Substitutions in a nanobody against an Fe-S dehydrogenase component

A tryptophan on a strand of the target was the landmark of the binding site, which also took in two tyrosines, a glycine-containing loop and parts of nearby helices. The target was an Fe-S-cluster-containing dehydrogenase component from Desulforhopalus singaporensis, possibly a single domain of it, and the binder was a 114-residue nanobody. All structures and binding changes reported here were predicted by computation, not observed in an experiment.

Target sequence: MGEVESAVEQEPYVITIDYTRCSGCRVCELACSLSHYQECSSNLSRIRLVEVTVAGVVAAAPTLCQNCCDPPCEKICPTGATRRDPESNLMTVAEELCIGCKGCVHGCPFGATAINPYRDAAFRCDQCGGFPVCVEVCPENVLSYWPLSVVSNRLRRKRKKMSANFSLPAPTVL

Starting nanobody: QVQLQESGGGLVQAGGSLRLSCAASGSLFSRAHMGWYRQAPGKQREFVAISDTRDTLYAGSVKGRFTISRDNAKNTVYLQMNSLEPEDTAVYYCNVHRFYKEYWGQGTQVTVSA

In silico complex, binder last:
Amino acid sequence: MGEVESAVEQEPYVITIDYTRCSGCRVCELACSLSHYQECSSNLSRIRLVEVTVAGVVAAAPTLCQNCCDPPCEKICPTGATRRDPESNLMTVAEELCIGCKGCVHGCPFGATAINPYRDAAFRCDQCGGFPVCVEVCPENVLSYWPLSVVSNRLRRKRKKMSANFSLPAPTVL
Amino acid sequence: QVQLQESGGGLVQAGGSLRLSCAASGSLFSRAHMGWYRQAPGKQREFVAISDTRDTLYAGSVKGRFTISRDNAKNTVYLQMNSLEPEDTAVYYCNVHRFYKEYWGQGTQVTVSA
């Protein structure tokens, strides 16, 4: 009784962002670059803060790859280097196929893709293998990691609120 | 491989309480999300509560009545269910998410009589 494995669909998880709580400290950027490249540099971070202005007040807005359902980065990639990994369901880059053309960088509506300065290849958030360090280190709990199905309605409400109150890039759509 | 075993279900009168437990076997999981879902007959499985290492989320229908907690030393997650209503009748499933993988228990029946 009770030892039968069930065939259950994988539940996609997302990193959620509450822009209204962000202090702009950039600890998430440092943790991301250290975790992936053992070096503290914003140019090596896969999460990036952007500055936005609302009613004359400068605010920070973290951005990272949202693993879109219909990803423009995959469609624009000339070599197939940008693709969805079937195991993790995340958008990935096969560096050996990447030619550094920056099509995906310019085509991302969120600005969530960049070129690794040491590799001349695109890179983006990989959720740290399912345990995002940026979520762990954020002192203001701006970032969280939850199942998409649990938080999807909250994400829609936050996007409406942020769009009404701030000049931000289009909110995450998965 | 991680295996999950729920316990603590049963029959209880409306207004009563139950505490569900879910023990995990195999390698673990200080960095896992652990949670509870439920499925009433003829309905889709629905979210009840989930915990990571810092925070919890609850479904609106159970907020204030149910409390999720975890004991990482025992690899166990709990669901304290108070003020039970007949609408809470369902099979309750334990869930663990770790490193892109989902693990599910076999479920424990909770029945709330009027």
């Amino acid at each position: 009784m009770g030892e039968v494995e069930s065939a259950v669909e994988q539940e996609p998880y997302v990193i959620t962002i509450d822009y209204t709580r962000c202090s702009g400290c950039r600890v998430c950027e440092l943790a991301c670059s250290l975790s992936h490249y053992q070096e503290c540099s914003s140019n090596l971070s896969r999460i990036r803060l952007v500055e936005v202005t609302v009613a004359g007040v400068v605010a920070a807005a973290p951005t990272l790859c949202q693993n879109c359902c219909d990803p423009p980065c995959e469609k624009i990639c000339p070599t197939g280097a940008t693709r969805r990994d079937p195991e993790s369901n995340l958008m990935t880059v096969a560096e050996e196929l990447c030619i550094g053309c920056k099509g995906c960088v310019h085509g991302c509506p969120f600005g969530a893709t960049a070129i690794n300065p040491y590799r001349d290849a695109a890179f983006r958030c990989d959720q740290c293998g399912g345990f995002p360090v940026c979520v762990e280190v954020c002192p203001e709990n701006v970032l969280s990691y939850w199942p998409l199905s649990v938080v999807s309605n909250r994400l829609r409400r936050k996007r409406k609120k942020m769009s009404a109150n701030f000049s931000l890039p289009a909110p995450t759509v998965l | 491989q991680v295996q999950l075993q729920e316990s603590g279900g049963g029959l209880v009168q409306a207004g009563g309480s139950l505490r569900l437990s879910c023990a995990a076997s195999g390698s673990l999981f200080s960095r896992a999300h652990m949670g509870w879902y439920r499925q009433a007959p003829g309905k889709q499985r629905e979210f009840v509560a989930i915990s990571d290492t810092r925070d919890t989320l609850y479904a609106g229908s159970v907020k204030g009545r149910f409390t999720i907690s975890r004991d990482n030393a025992k690899n166990t997650v709990y669901l304290q269910m108070n003020s039970l209503e007949p609408e809470d009748t369902a099979v309750y499933y334990c869930n663990v998410h770790r490193f892109y993988k989902e693990y599910w228990g076999q479920g424990t029946q909770v029945t709330v009589s009027a």

Residues were numbered sequentially along each chain, not by an antibody scheme. In the starting model, the nanobody's CDR2 lay against that tryptophan, W146, while CDR1 met target Y13, F131 and Y145, and CDR3 reached from target Q10 to the loop around G129. Every substitution was made in the nanobody, and each variant was built on and compared with the running best, initially the starting design.

The first variant was D55L+E102K. D55 in CDR2 had rested on target W146, and E102 in CDR3 on target Q10 and E11. In our computational screen, the pair was predicted to weaken binding greatly. No reliable pose emerged, so neither the lost acid in CDR2 nor the charge reversal in CDR3 could be singled out.

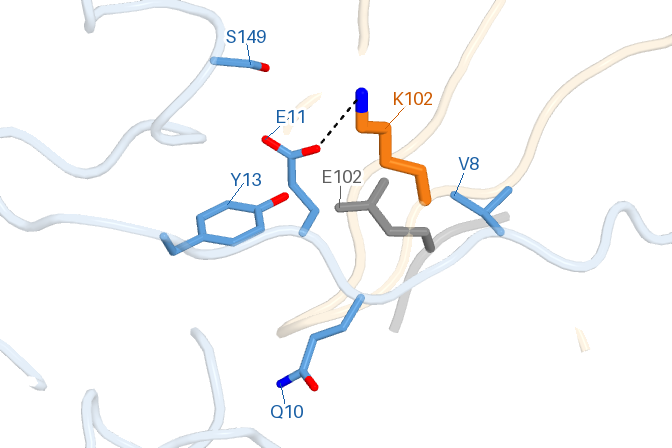
Close-up of E102K near target Q10, E11 and Y13, with the old side chain in gray, the new one in orange and target residues in blue. Here and below, any dashes link polar atoms that lie close in one sampled model; some don't hold up in repeat predictions, and the text doesn't count them.

I50L+T56P changed two CDR2 residues: I50, which packed against target W146 and P147, and T56, which grazed W146. The variant gave a large loss of predicted affinity and could not be placed with confidence. Leucine branches differently from isoleucine and proline restricts the backbone, so either might have spoiled the fit.

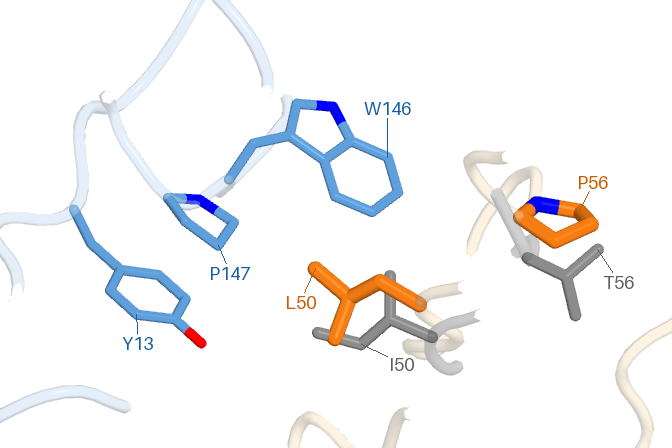
I50L and T56P beside target Y13, W146 and P147.

In D52P+Y58G+F99M, CDR2 residue D52 had touched target W146, Y58 had no lasting contact, and CDR3 residue F99 had brushed target G129 and G130. The modelled grip was far looser than before. No dependable complex was obtained, although introducing both proline and glycine could plausibly have reshaped CDR2.

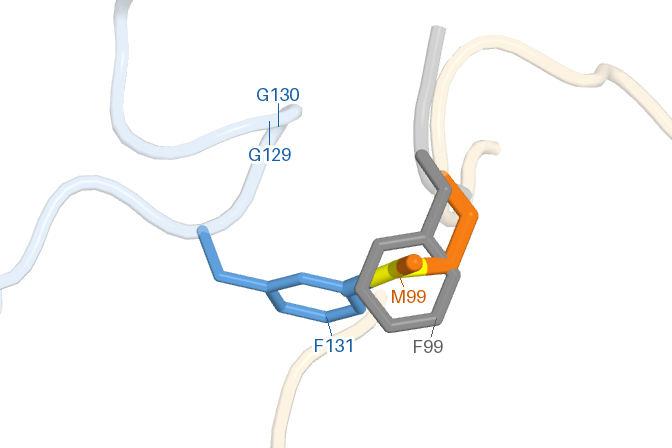
F99M beside target G129, G130 and F131.

H33W+H97M replaced two histidines. H33 in CDR1 had packed against target Y13, Y145 and W146 and hydrogen-bonded to the Y145 backbone, while H97 in CDR3 lay on Y13. Binding was predicted to weaken sharply. The pose was uncertain, leaving crowding by the larger tryptophan as only one possible cause.

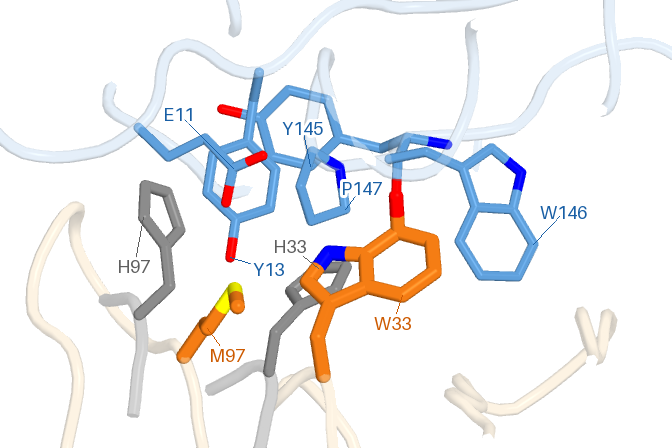
H33W and H97M near target Y13, Y145 and W146.

Next came R54K+L57I+E102Q. In CDR2, R54 had hydrogen-bonded to target N141 and the backbone of V135 and L143, and L57 had touched W146; E102 lay against target Q10 and E11. The variant brought a gain in predicted affinity and became the running best. In a shifted pose, K54 kept the bonds to V135 and N141 and exchanged L143 for C138, while I57 additionally reached target V150 and R154. Q102 hydrogen-bonded to Q10 and the E11 backbone. Elsewhere, nanobody H33 met target F131 and W104 bonded to the target E9 backbone, but D52 left W146. Removing a negative charge beside E11 may have helped, though the three contributions could not be separated.

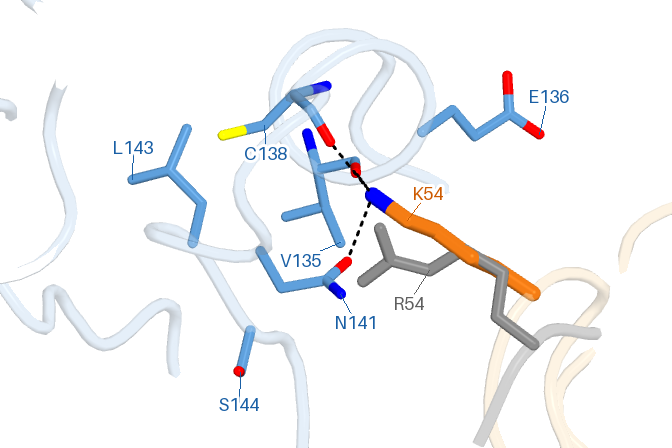
R54K among target V135, C138, N141 and L143.

F99P+Y100L+K101R altered consecutive CDR3 residues. F99 had formed a main-chain hydrogen bond with target G129, and K101 had skimmed target Q10 and E87. Y100 had packed on target S88, L90, G129 and G130 and bonded to the backbone of D126 and G129. The predicted hold on the target was much weaker, and no convincing pose was found. Proline cannot donate a backbone hydrogen bond and leucine lacks tyrosine's flat ring, so either might have loosened the loop.

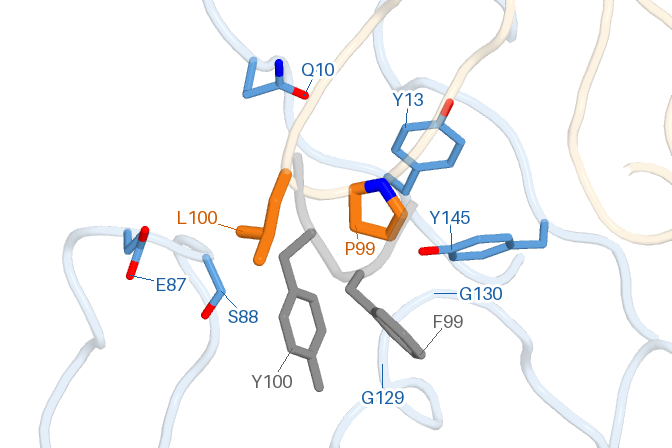
Y100L and F99P near target S88, G129 and G130.

H97Y+Y100F also acted on CDR3, where H97 lay on target Y13 and hydrogen-bonded to Y145, and Y100 made the contacts just described. The screen predicted stronger binding, and this variant became the running best. Y97 kept the hydrogen bond and packed against both target tyrosines. F100 gave up the backbone hydrogen bonds but retained the packing and added target Q127. Nanobody D52 returned to W146, while H33 left F131. Broader ring packing probably accounted for the gain, and the hydroxyl at 100 appeared dispensable.

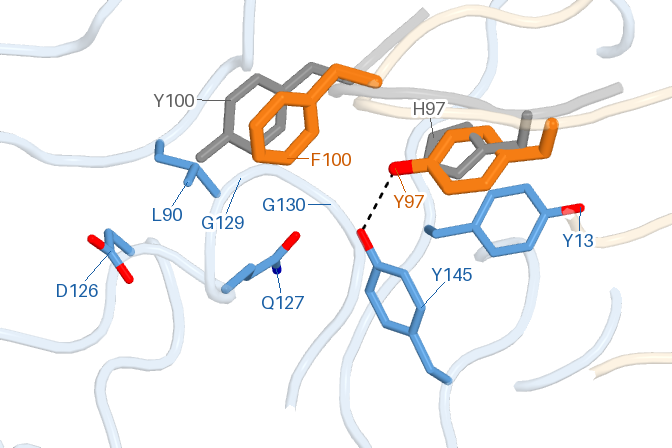
Y100F and H97Y with target Y13, L90, Q127, G129 and Y145.

H33Y+I57F enlarged H33, which sat on target Y13, Y145 and W146, and I57, which touched target W146, V150 and R154. Predicted affinity fell. F57 kept the same partners, whereas Y33 gained target F131 but lost W146 and the hydrogen bond to the Y145 backbone. This pointed to position 33 as the likelier cause, without isolating it.

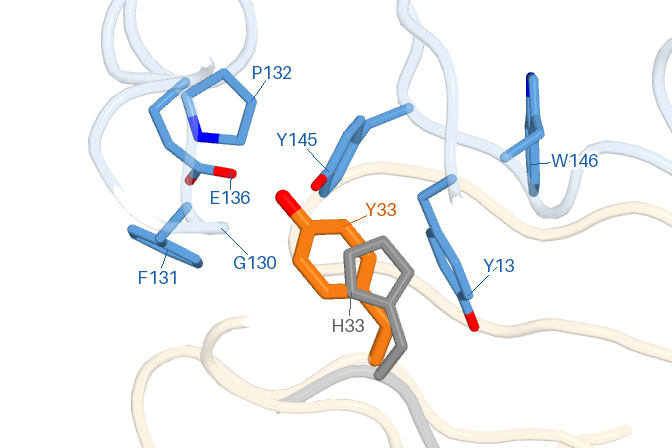
H33Y among target Y13, F131, Y145 and W146.

H33P+F100L combined another replacement of that histidine with one of F100, which spanned target S88, L90, Q127, G129 and G130. The computed grip was far looser than that of the running best. P33 retained only Y13, and L100 only the two glycines. Nanobody F29 and R31 found new contacts, but R31 and T53 left target F131, and K54 lost its bond to V135. Both smaller side chains seemed unable to cover the surfaces their predecessors had.

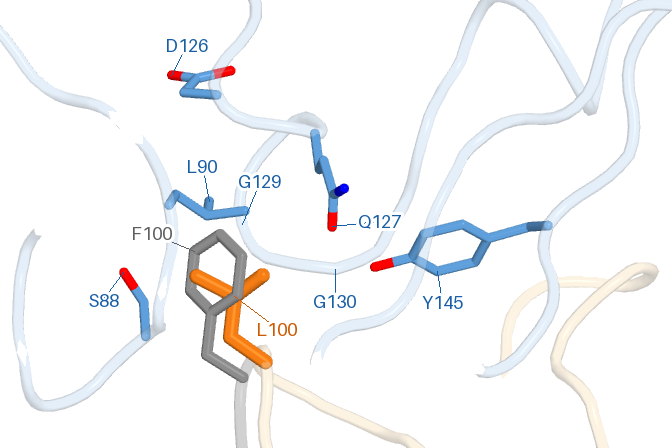
F100L beside target S88, L90, Q127, G129 and G130.

In I50V+N95I, I50 had packed on target W146 and P147, and CDR3 residue N95 had only grazed target Y13. The pair was predicted to weaken binding substantially. V50 no longer reached P147, and I95 remained marginal. The pose shifted, adding a few contacts elsewhere but parting T53 from target F131 and breaking the bond from Q102 to target E11. The shorter side chain at 50 may have seated the nanobody less well.

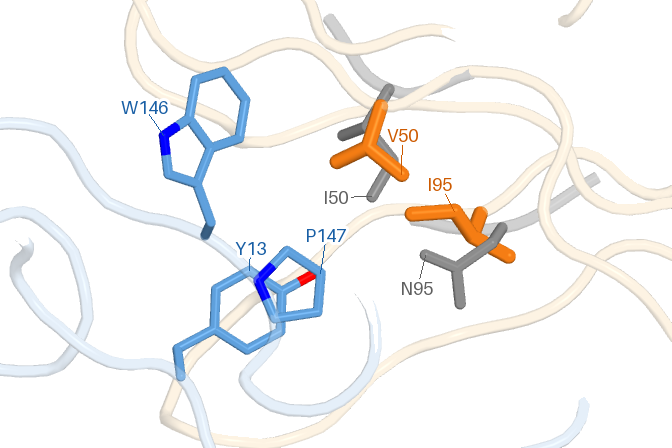
I50V and N95I near target Y13, W146 and P147.

R31A+I50A+I57V shortened CDR1 residue R31, which lay on target F131, together with I50 and I57, which both touched target W146. The result was a large drop in predicted affinity. A31 made no steady contact, A50 lost target P147 and V57 lost target R154. New contacts from T53 and K54 to target E136 apparently did not make up for the reduced packing.

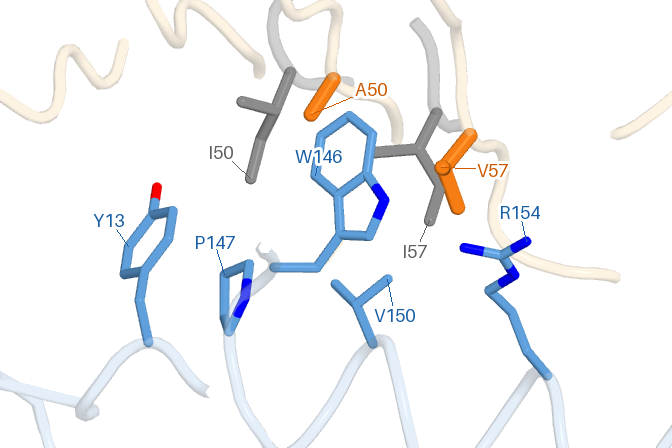
I57V and I50A with target W146, P147, V150 and R154.

D55G+I57V replaced D55, by then barely in contact with target W146, and again shortened I57, which reached target W146, V150 and R154. The modelled grip was about as tight as before, and the running best was kept. G55 stayed peripheral and V57 again lost R154. That contact thus seemed expendable, implicating R31A or I50A in the preceding loss.

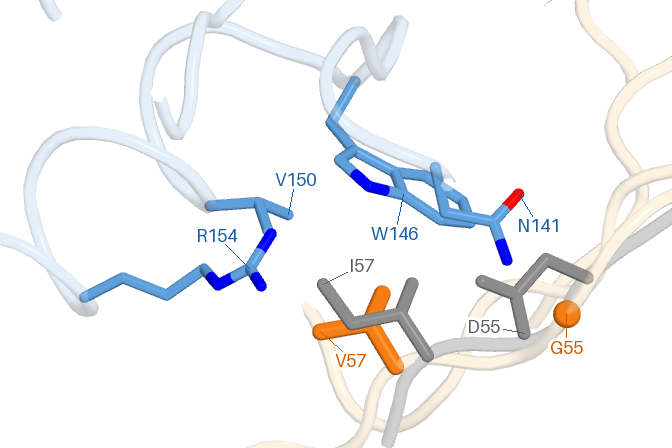
I57V and D55G near target W146, V150 and R154.

Y58R+F100R placed arginines at Y58, which had no steady partner, and F100, which bridged target S88 and L90 and the G129 loop. Binding was predicted to remain about the same, so the variant was not carried forward. R58 found no partner either. R100 lost S88, L90 and G130 but still packed on G129 and hydrogen-bonded to Q127 and the D126 backbone, amid small contact changes elsewhere. Its long side chain may have replaced ring packing with polar bonds.

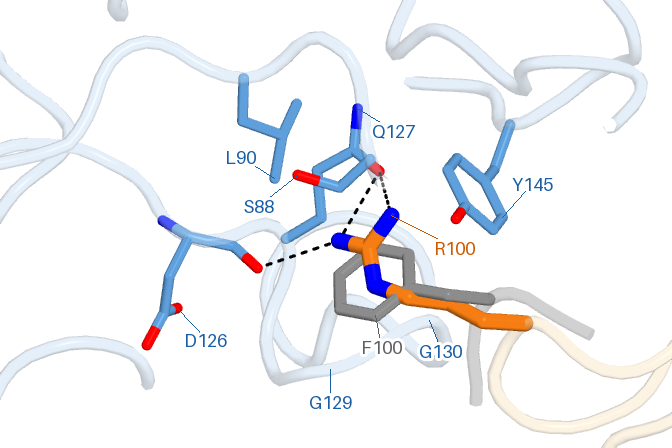
F100R beside target D126, Q127 and G129.

In T53L+I57E+Q102N, CDR2 residue T53 had rested on target F131, I57 on target W146, V150 and R154, and Q102 had bonded to the target E11 backbone. The variant showed a loss of predicted affinity. L53 and E57 kept their partners, and E57 added a salt bridge to R154, but the shorter N102 lost the hydrogen bond. Nanobody K63 also came close to the like-charged target R157. These changes, or the cost of an acid against nonpolar residues, may have outweighed the salt bridge.

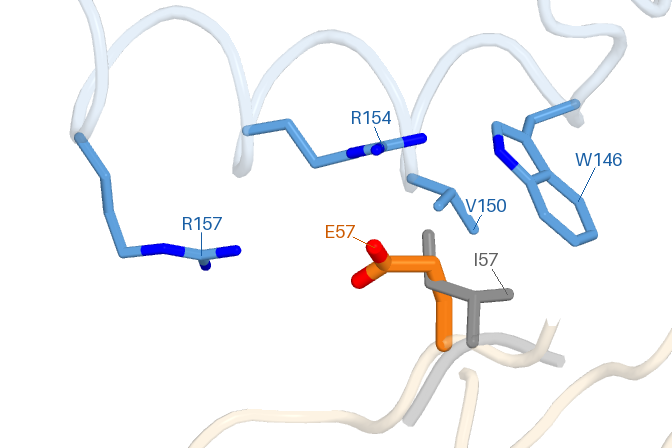
I57E with target W146, V150, R154 and R157.

D55I+T56A changed two CDR2 residues at the fringe of target W146. The predicted hold was neither tighter nor looser to any clear degree, and the running best stood. I55 now packed on W146, A56 had no steady contact, K54 engaged target E136 and I57 left target V150. Extra nonpolar contact at this edge seemed to offer little.

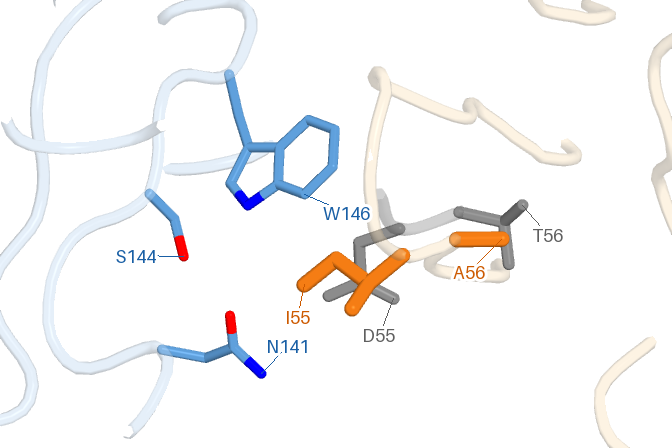
D55I and T56A near target N141, S144 and W146.

F99I+F100D replaced F99, which brushed target G129 and G130, and F100, which spread from those glycines to target S88, L90 and Q127. The screen predicted much weaker binding. I99 remained marginal, D100 kept only G129, and T53 left target F131. Aspartate was probably too short to match either phenylalanine's packing or arginine's hydrogen bonds, and its charge may have been unwelcome near target D126.

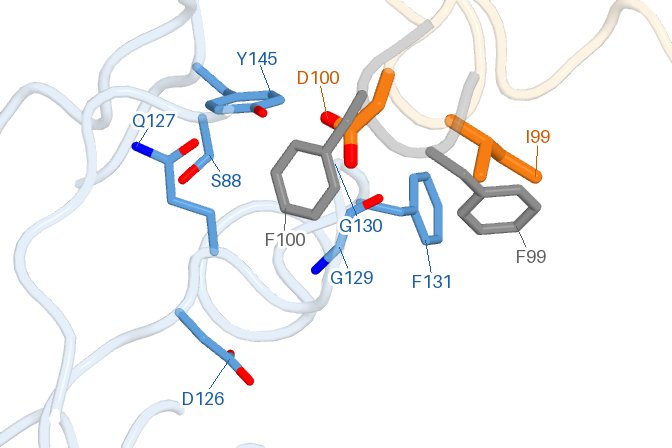
F100D and F99I near target D126, Q127, G129 and G130.

F29L+F99A removed two aromatic rings: F29 in CDR1 had no steady target contact, and F99 only skimmed target G129 and G130. Predicted affinity rose, making this the running best. L29 still had no partner and A99 barely reached G129, while K54 gained a bond to the target E136 backbone and I57 lost target V150. The contacts did not explain the gain.

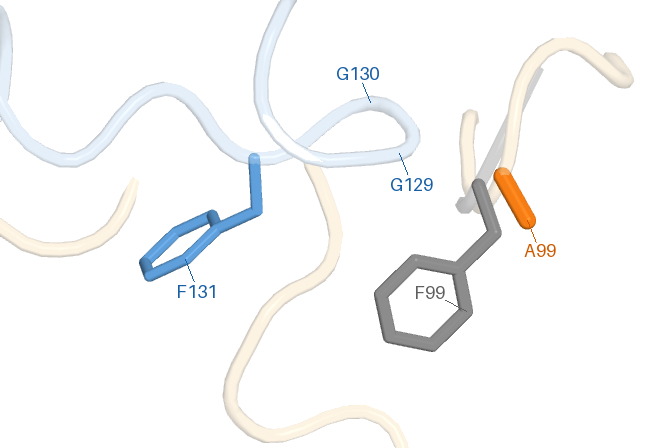
F99A beside target G129, G130 and F131.

The best design overall therefore carried F29L+R54K+L57I+H97Y+F99A+Y100F+E102Q. It was predicted to bind far better than the starting nanobody, with a confidently modelled interface that included a salt bridge from framework R45 to target E9.

Final nanobody: QVQLQESGGGLVQAGGSLRLSCAASGSLLSRAHMGWYRQAPGKQREFVAISDTKDTIYAGSVKGRFTISRDNAKNTVYLQMNSLEPEDTAVYYCNVYRAFKQYWGQGTQVTVSA

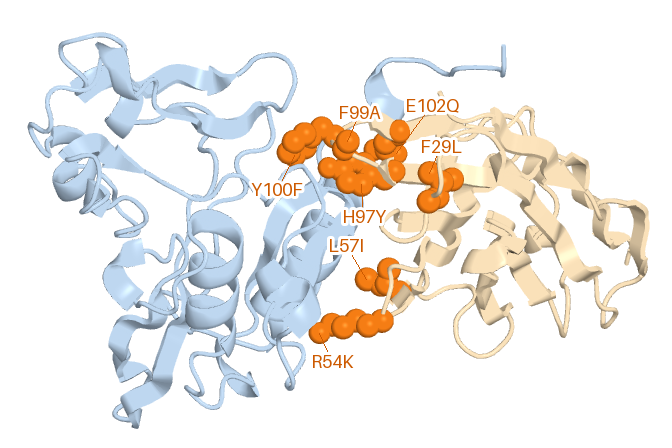
The whole final complex, with the target in pale blue, the nanobody in pale orange and side chains that differ from the start as orange spheres.

Taken together, the predictions favored close packing on target Y13, Y145, W146 and P147, supplied by nanobody H33, I50 and Y97. Every variant that replaced H33 or I50 fared worse, although each also carried other substitutions. Histidine at 33 combined packing with a backbone hydrogen bond, and isoleucine at 50 reached P147 where valine and alanine did not. At 100, the predictions favored phenylalanine against the target's G129 loop, with arginine a tolerated alternative.

Around this core, they favored lysine at 54 to bond with the target backbone from V135 to C138, glutamine at 102 to reach the E11 backbone, and isoleucine or valine at 57 against W146. R31 and T53 covered target F131, while positions 29 and 99 needed no ring and 55 accepted varied side chains. The predictions argued against replacing H33 or I50, placing leucine or aspartate at 100, and introducing proline at the loop positions tried.